Side chains at the interface of a minibinder and an abasic site processing protein

Our target was the abasic site processing protein from Marinobacter, a member of a family that recognizes places in DNA where a base is missing.

Its sequence was: MCGRFTFYTPPDTLILEFFPEGMEVDGHFDPSYNIPPGTGIPMIRKTMTGTLIMAHSHWGFRPAWADQKAPAPINARAETAATSKYFRDAFAHHRCLIPANGWYEWQQTEHGKEPHYITPMDSGKYPAIFFAGLWTPREGDETTACAIITEPASEHLKHIHERQPVVLDPACLRDWLNPEISDRSQVRSVTHRLDPEQLKAVPVSPEVNNPRHNSPDLIRET

The starting design, a minibinder of 66 residues, was: MDVNFIEVFDMEDERGPYKSVFANIKRKLSEEEKEKLKEEVRELIYKEYNLDEVYRVDVYLYLDDR

Structure prediction before any mutation:
Amino acid sequence: MCGRFTFYTPPDTLILEFFPEGMEVDGHFDPSYNIPPGTGIPMIRKTMTGTLIMAHSHWGFRPAWADQKAPAPINARAETAATSKYFRDAFAHHRCLIPANGWYEWQQTEHGKEPHYITPMDSGKYPAIFFAGLWTPREGDETTACAIITEPASEHLKHIHERQPVVLDPACLRDWLNPEISDRSQVRSVTHRLDPEQLKAVPVSPEVNNPRHNSPDLIRET
Amino acid sequence: MDVNFIEVFDMEDERGPYKSVFANIKRKLSEEEKEKLKEEVRELIYKEYNLDEVYRVDVYLYLDDR
């Protein structure tokens, strides 16, 4: 399950490299090397006027119809998101991107859980990656919540963990965000994954286990 | 079991991964019936998962099928 990730690429770099037609950046985004569940995370969506916006979104998706005691999952399984009572409306109408540099997974071993950082092999070619996400309005028009879509891990990552976030190919970001595409089979037909062989997994220090640690040292291979 | 369907969510907190279950009930239930049904759902989830991988199961019942 994707429950911890990094985002330290400056927003201006995201615009230059991925969104040259522009993107509104609402708020301040300090580099983070250890983003935990249940916090405000960077989220990119299309507004009602058709512009792109990056703003903080609460990582924990609870649809508006659900009781406030209902669960607020951080992930939505790609296998069921289009039909899930929780996610199906957002899958049709409220898709988003979660920008990142990589994510952490804990491998179950005979000695316990060992953290690994998964990130592009070539950070020059991929100065950021994008998780497919779903969002919902939260207590007012200006706040949102979101979940990251997950899928079975690719062959070379599944020895670390059985699930991974859906990492989008940069070529399909605009189609993924396109509100005119709402039919689930059409959404799936335009959605493409970043080639899994572009990603590497490296062991990292268990200092990442404490979500209050936020240092570039956390992504260093041990 | 007195449910139309259940949805199981992957959850995590500082202690580790757990499950939340959102269960659509077929009819209004008394508080006693609700607690009994929650126990039945927890038992189903614990049977299907290793307890070391699922340290807690939270169950939420709802009647609305929107």

The site on the target consisted mostly of loops. Trp65, Ala70, Pro71, Pro73 and Tyr86 offered a largely nonpolar surface, together with Phe87 from a helix. Ser84 and Lys85 supplied polar groups, and the site also took in Met1 and Pro37. The binder faced this surface with three strands.

Each variant was built on the best design so far, which I'll call the parent sequence. All structures were predicted, and every effect came from comparing computed interfaces, with nothing measured.

We begin with S20F, on the binder's second strand. Compared with the parent sequence, it was predicted to reduce affinity for the target. Ser20 had rested against the target's Pro71, and with phenylalanine there the binder could not be placed reliably. Perhaps the space was too tight for a ring. Serine stayed.

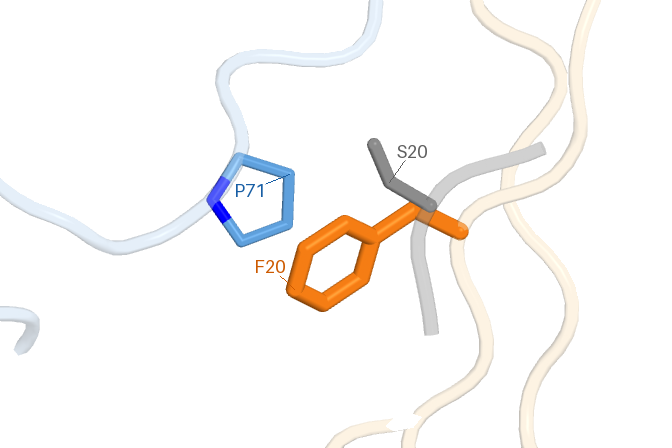
S20F beside target Pro71, with the old side chain in gray, the new one in orange and target residues in blue. Throughout, dashed lines are the polar contacts of just the one model drawn; the discussion ignores those that don't recur across predictions.

Due to F22Y, on the same strand, the modelled interaction was reinforced. Phenylalanine had lain against the target's Trp65, Ala70, Pro71 and Tyr86, and tyrosine met those same partners. Its hydroxyl showed no new hydrogen bond, so the contacts left the gain unexplained. This variant became the parent sequence.

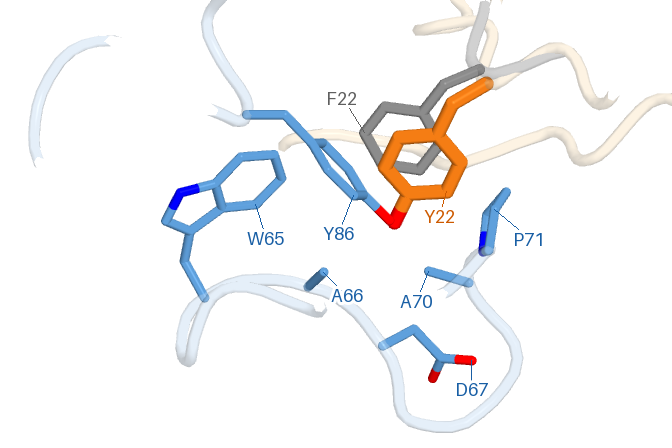
F22Y among target Trp65, Ala70, Pro71 and Tyr86.

Versus the parent sequence, M11F with P17W was predicted to bind far worse. Met11, on the first strand, had touched the target's Pro73, while Pro17 only grazed target Met1 and Lys113. No dependable complex emerged, and the pair was dropped. Crowding or the loss of proline's backbone restraint might have been responsible.

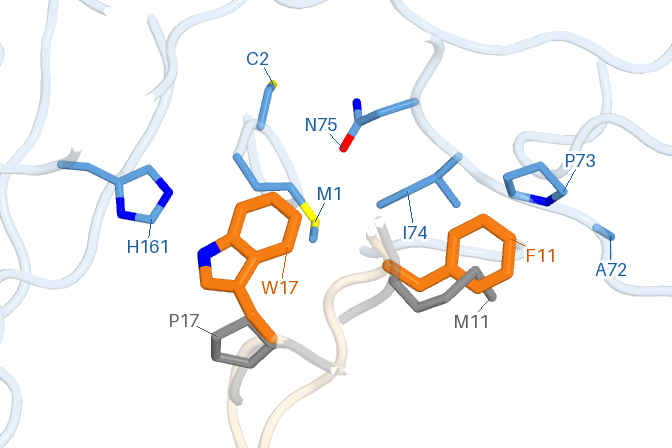
M11F and P17W laid onto the parent's pose, near target Met1, Pro73 and Ile74.

The pair F9I and M11F, compared with the parent sequence, was predicted to reduce affinity sharply. The binder's Phe9 had nestled among target Pro71, Pro73, Tyr86 and Phe87, and the variant had no clear placement. Isoleucine lacks the flat face that suits prolines and other rings, but M11F, common to this variant and the last, could also have done the damage.

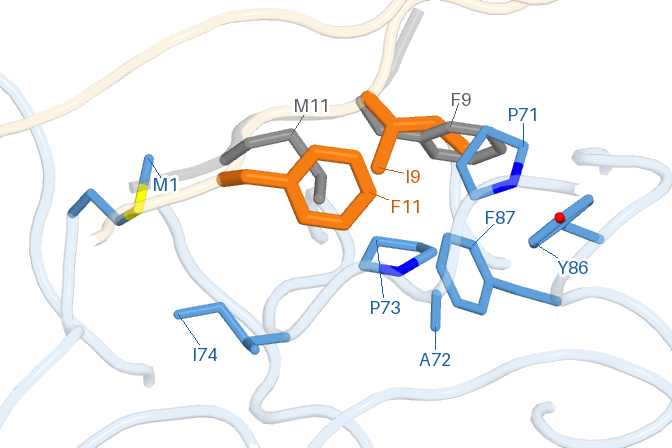
F9I and M11F overlaid on the parent's pose, with target Pro71, Pro73, Tyr86 and Phe87.

With D10I and P17F, the computed interaction was severely undermined. The binder's Asp10 had formed a salt bridge with target Arg77, which isoleucine cannot do, and the lightly engaged Pro17 again gave way to an aromatic residue. The binding geometry became uncertain, and the two effects could not be separated.

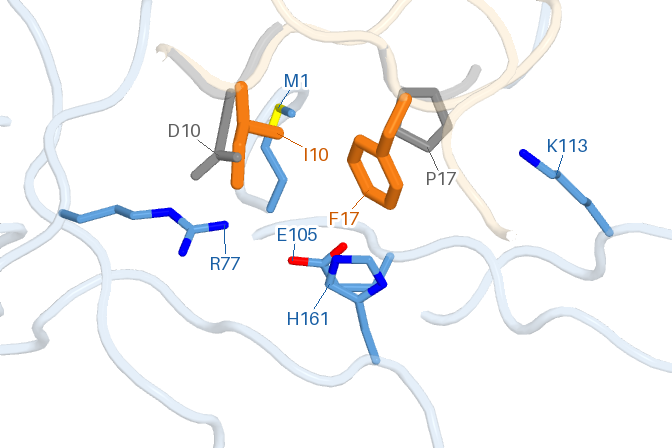
D10I and P17F superimposed on the parent's pose, near target Met1, Arg77 and Lys113.

Against the parent sequence, D10Q with Y22L was expected to bind much worse. Glutamine removed the charge that had paired with target Arg77, and leucine removed the ring that had lain against target Trp65, Ala70, Pro71 and Tyr86. Either loss might explain why no convincing complex formed.

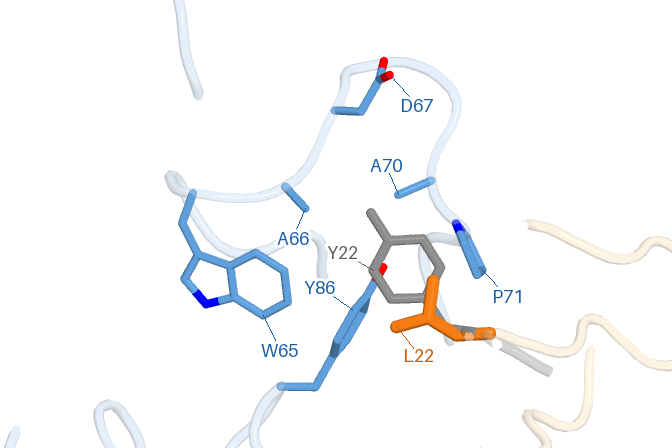
Y22L, one of the two substitutions, among target Trp65, Ala70, Pro71 and Tyr86.

Next, E7T with D64I was predicted to leave affinity far below that of the parent sequence. The binder's Glu7 had hydrogen-bonded to target Ser84 and the backbone of Tyr86, whereas Asp64, in a binder loop, merely brushed target Lys85. The variant's position was unresolved. Threonine may have been too short to reach glutamate's partners, though neither substitution was tried alone.

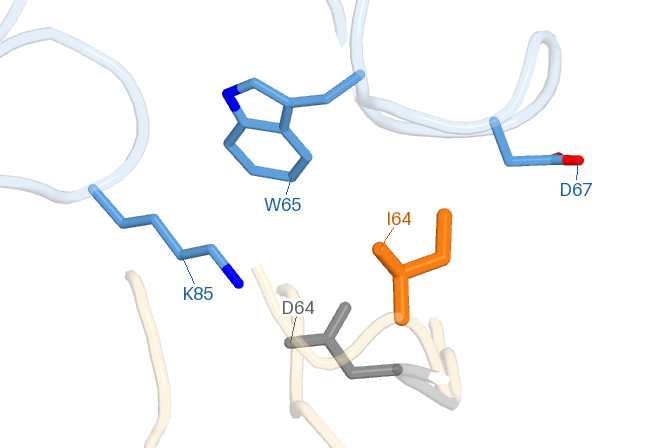
D64I laid onto the parent's pose, near target Trp65, Asp67 and Lys85.

Due to Y22L and E53L, the modelled interaction was undermined. Leu22 held on to target Tyr86 but lost tyrosine's contacts with Trp65, Ala70 and Pro71, although the binder's Tyr62 picked up a contact with target Lys85. Position 53, in a binder loop, made no lasting contact before or after, so the reduced packing at position 22 seemed the likelier cause.

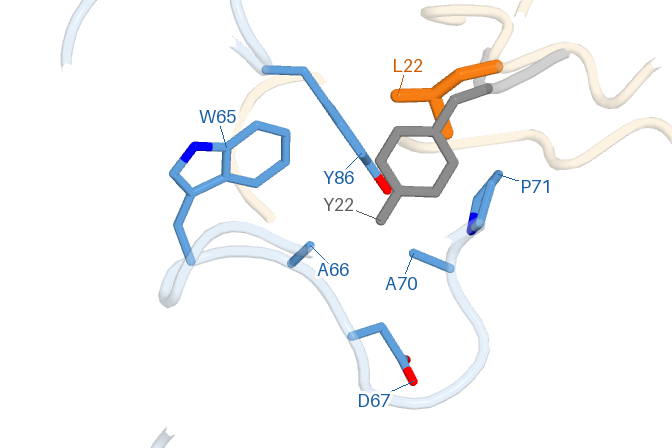
Y22L shown with target Trp65, Ala70, Pro71 and Tyr86.

Versus the parent sequence, Y22W with D64H was predicted to bind far worse. No trustworthy arrangement was found. Tryptophan may have been too bulky where tyrosine had fitted against target Trp65 and Tyr86, but the histidine also removed a negative charge near target Lys85.

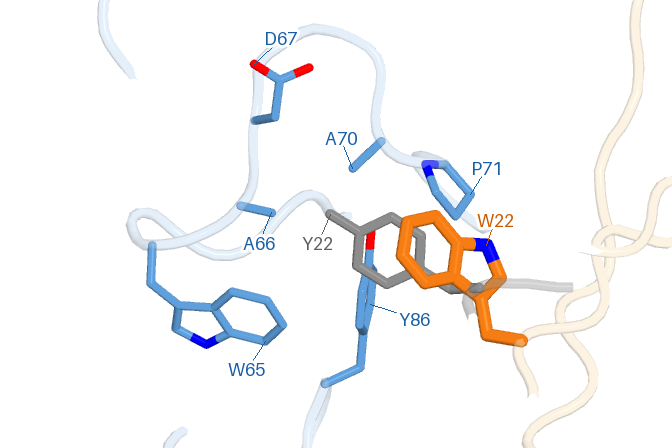
Y22W among target Trp65, Ala70, Pro71 and Tyr86.

F9W alone, compared with the parent sequence, was predicted to reduce affinity greatly. Phenylalanine had fitted among target Pro71, Pro73, Tyr86 and Phe87, while tryptophan left the binder without a well-defined position. Together with the earlier isoleucine variant, this suggested that the shape of the side chain mattered here, beyond its being hydrophobic.

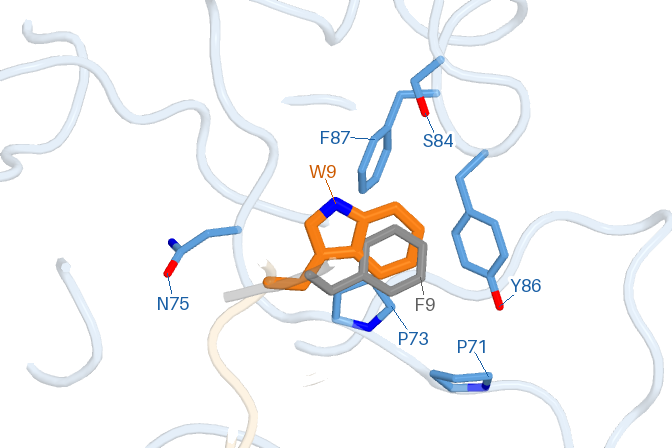
F9W among target Pro71, Pro73, Tyr86 and Phe87.

Due to D10K, the computed interaction was badly undermined. The aspartate that had paired with target Arg77 became a positive residue, and the complex could no longer be modelled with confidence. Repulsion between lysine and arginine plausibly added to the loss of aspartate's fit.

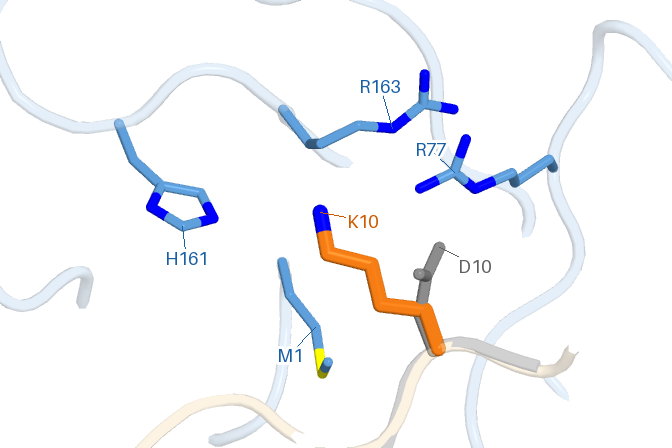
D10K overlaid on the parent's pose, near target Met1, Arg77, His161 and Arg163.

Versus the parent sequence, D10E was expected to bind worse. Glutamate kept the charge that had attracted target Arg77, yet this variant also lacked a reliable placement. The setback was smaller than with lysine, hinting that both charge and length counted. The parent sequence still carried only F22Y.

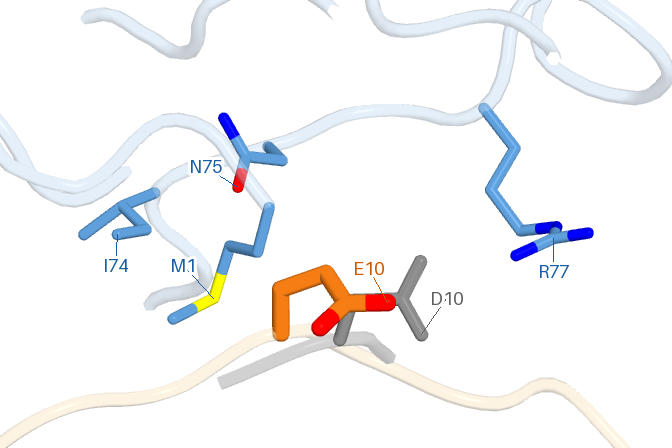
D10E near target Met1, Ile74, Asn75 and Arg77.

F5Y with N24E, compared with the parent sequence, was predicted to enhance affinity. On the first strand, Tyr5 kept phenylalanine's packing against target Lys85 and added a hydrogen bond to that residue's backbone. On the second, Glu24 formed a salt bridge with the same lysine, where asparagine had had no regular partner. Lysine offers both a hydrocarbon stem and a charged tip, so either substitution could have helped. Both were carried forward.

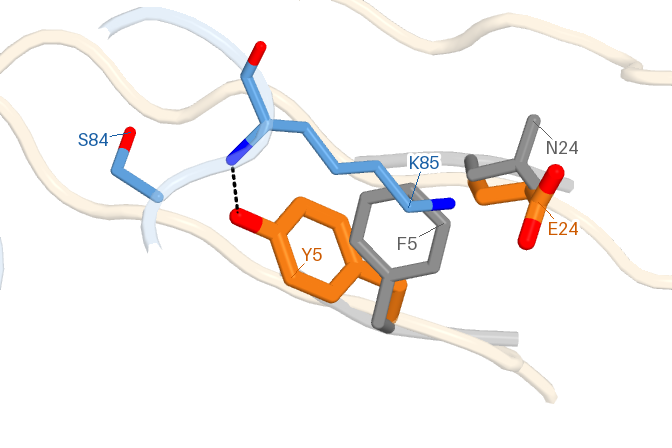
F5Y and N24E beside target Ser84 and Lys85.

With Y22F, a return to the starting residue, the modelled interaction was reinforced. Phe22 kept target Trp65 and Tyr86 but gave up Ala70 and Pro71. Elsewhere, the binder's Tyr62 came against target Trp65, and its Lys19 no longer sat close to the like charge of target Arg77. Since tyrosine had been favored earlier, the preference apparently depended on the surrounding sequence. Phenylalanine was kept.

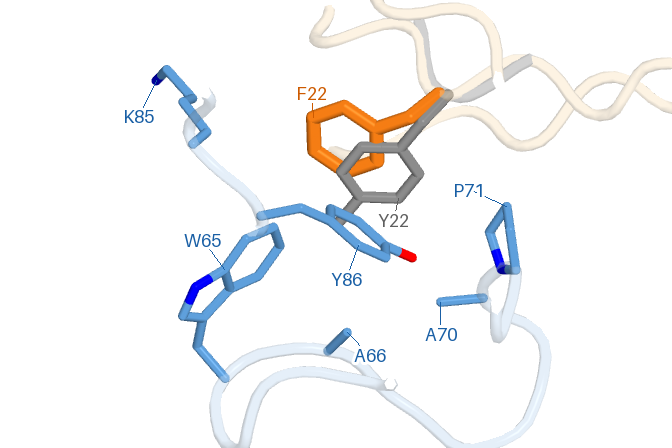
Y22F among target Trp65, Ala70, Pro71, Lys85 and Tyr86.

Versus the parent sequence, E12I with V54S was predicted to bind better. Glu12 had touched target Met1, and isoleucine reached both Met1 and Pro37, nonpolar partners suited to its branched side chain. Position 54, in a binder loop, had no consistent target contact either way. That pointed toward E12I without isolating it. The gain came even though Asp10 lost its salt bridge to target Arg77, and both substitutions joined the parent sequence.

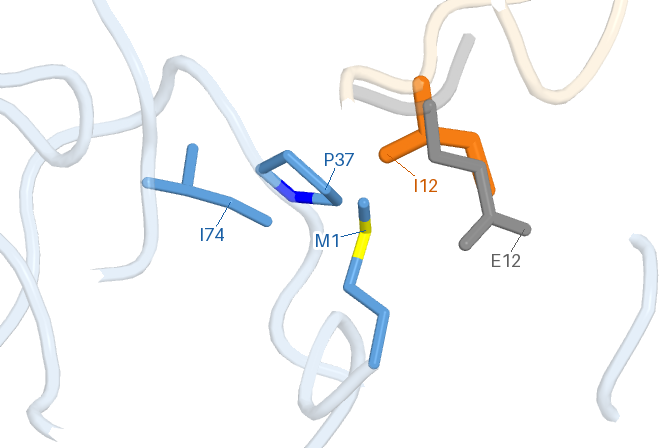
E12I beside target Met1, Pro37 and Ile74.

D10A with Y62Q, compared with that parent sequence, was predicted to reduce affinity steeply. By now Asp10 only skimmed target Met1, while Tyr62, on the third strand, leaned on target Trp65. The variant found no secure placement. Losing the aromatic contact was a plausible cause, although every earlier variant that replaced Asp10 had also fared worse.

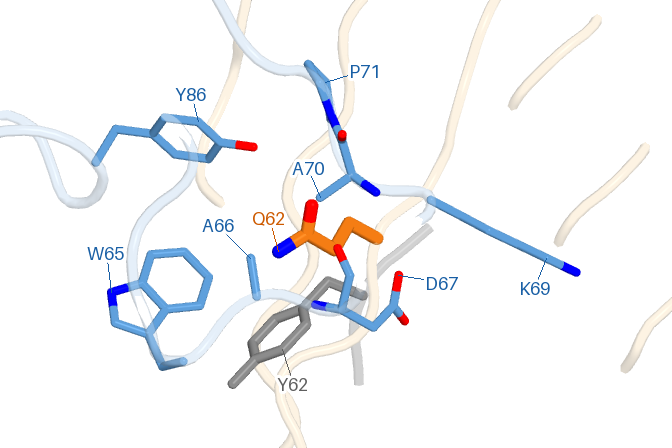
Y62Q laid onto the parent's pose, near target Trp65, Asp67 and Tyr86.

Due to E7K and I12F, the computed interaction was heavily undermined. Glu7 had hydrogen-bonded to target Ser84, and Ile12 had fitted against target Met1 and Pro37. Lysine cannot accept that hydrogen bond, and phenylalanine may have been too large, but without a credible model of the complex both explanations remained guesses.

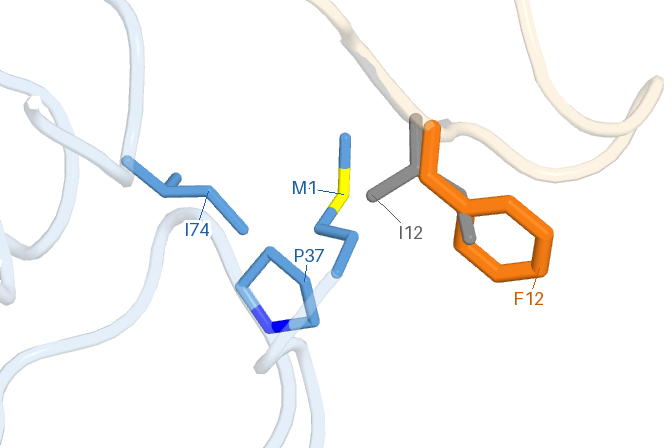
I12F superimposed on the parent's pose, with target Met1, Pro37 and Ile74.

Versus the parent sequence, Y5K was predicted to bind worse. Tyrosine's packing and backbone hydrogen bond at target Lys85 vanished, and the new lysine found no stable partner. The binder also lost the contacts of Glu24, Tyr60 and Tyr62 with target Lys85, Asp67 and Trp65, respectively. Its Glu7 gained contacts with target Ser84 and the Lys85 backbone, and its Asp10 regained target Arg77, but these apparently did not compensate. Tyr5 stayed.

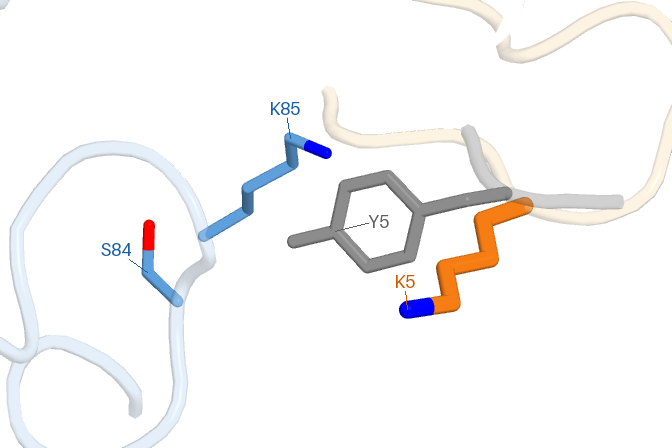
Y5K beside target Ser84 and Lys85.

The best design overall was therefore the variant that added E12I and V54S to F5Y and N24E, with position 22 back at phenylalanine. It was predicted to bind far better than the start, and its interface was modelled with confidence.

Its sequence was: MDVNYIEVFDMIDERGPYKSVFAEIKRKLSEEEKEKLKEEVRELIYKEYNLDESYRVDVYLYLDDR

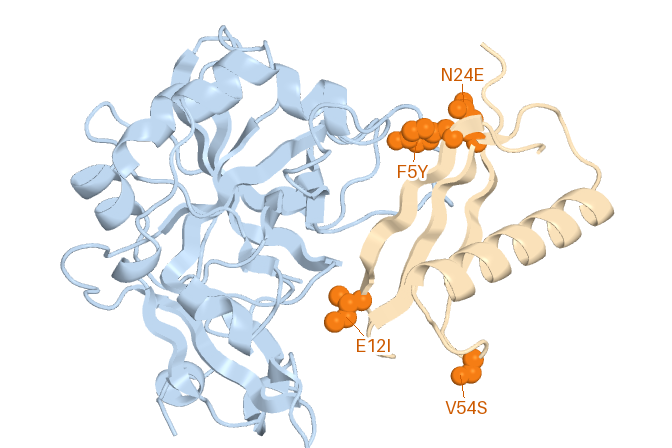
The whole final complex, with the target in pale blue, the binder in pale orange and side chains that differ from the start as orange spheres.

So what did this target want from a binder? The predictions favored an aromatic center, with Phe9 against target Pro71, Pro73, Tyr86 and Phe87, and Phe22, or tyrosine in some surroundings, against target Trp65 and Tyr86. Around it, Tyr60 covered target Asp67 and Lys69 through Pro71, Tyr62 met target Trp65, Met11 touched target Pro73, and a small Ser20 sat by target Pro71. Nonpolar Ile12 extended the packing to target Met1 and Pro37.

On the polar side, the predictions favored Glu7 hydrogen-bonding to target Ser84, and several partners for target Lys85: Tyr5 for packing and a backbone hydrogen bond, and the acidic Glu24 and Asp64 for salt bridges. They also favored keeping Asp10, although its final contacts did not explain why. They argued against tryptophan at binder position 9, phenylalanine at 20, and lysine at 5 or 10. Less certainly, because these came in pairs, they disfavored leucine or tryptophan at 22, aromatic residues at 11, 12 or 17, and replacing Glu7, Tyr62 or Asp64.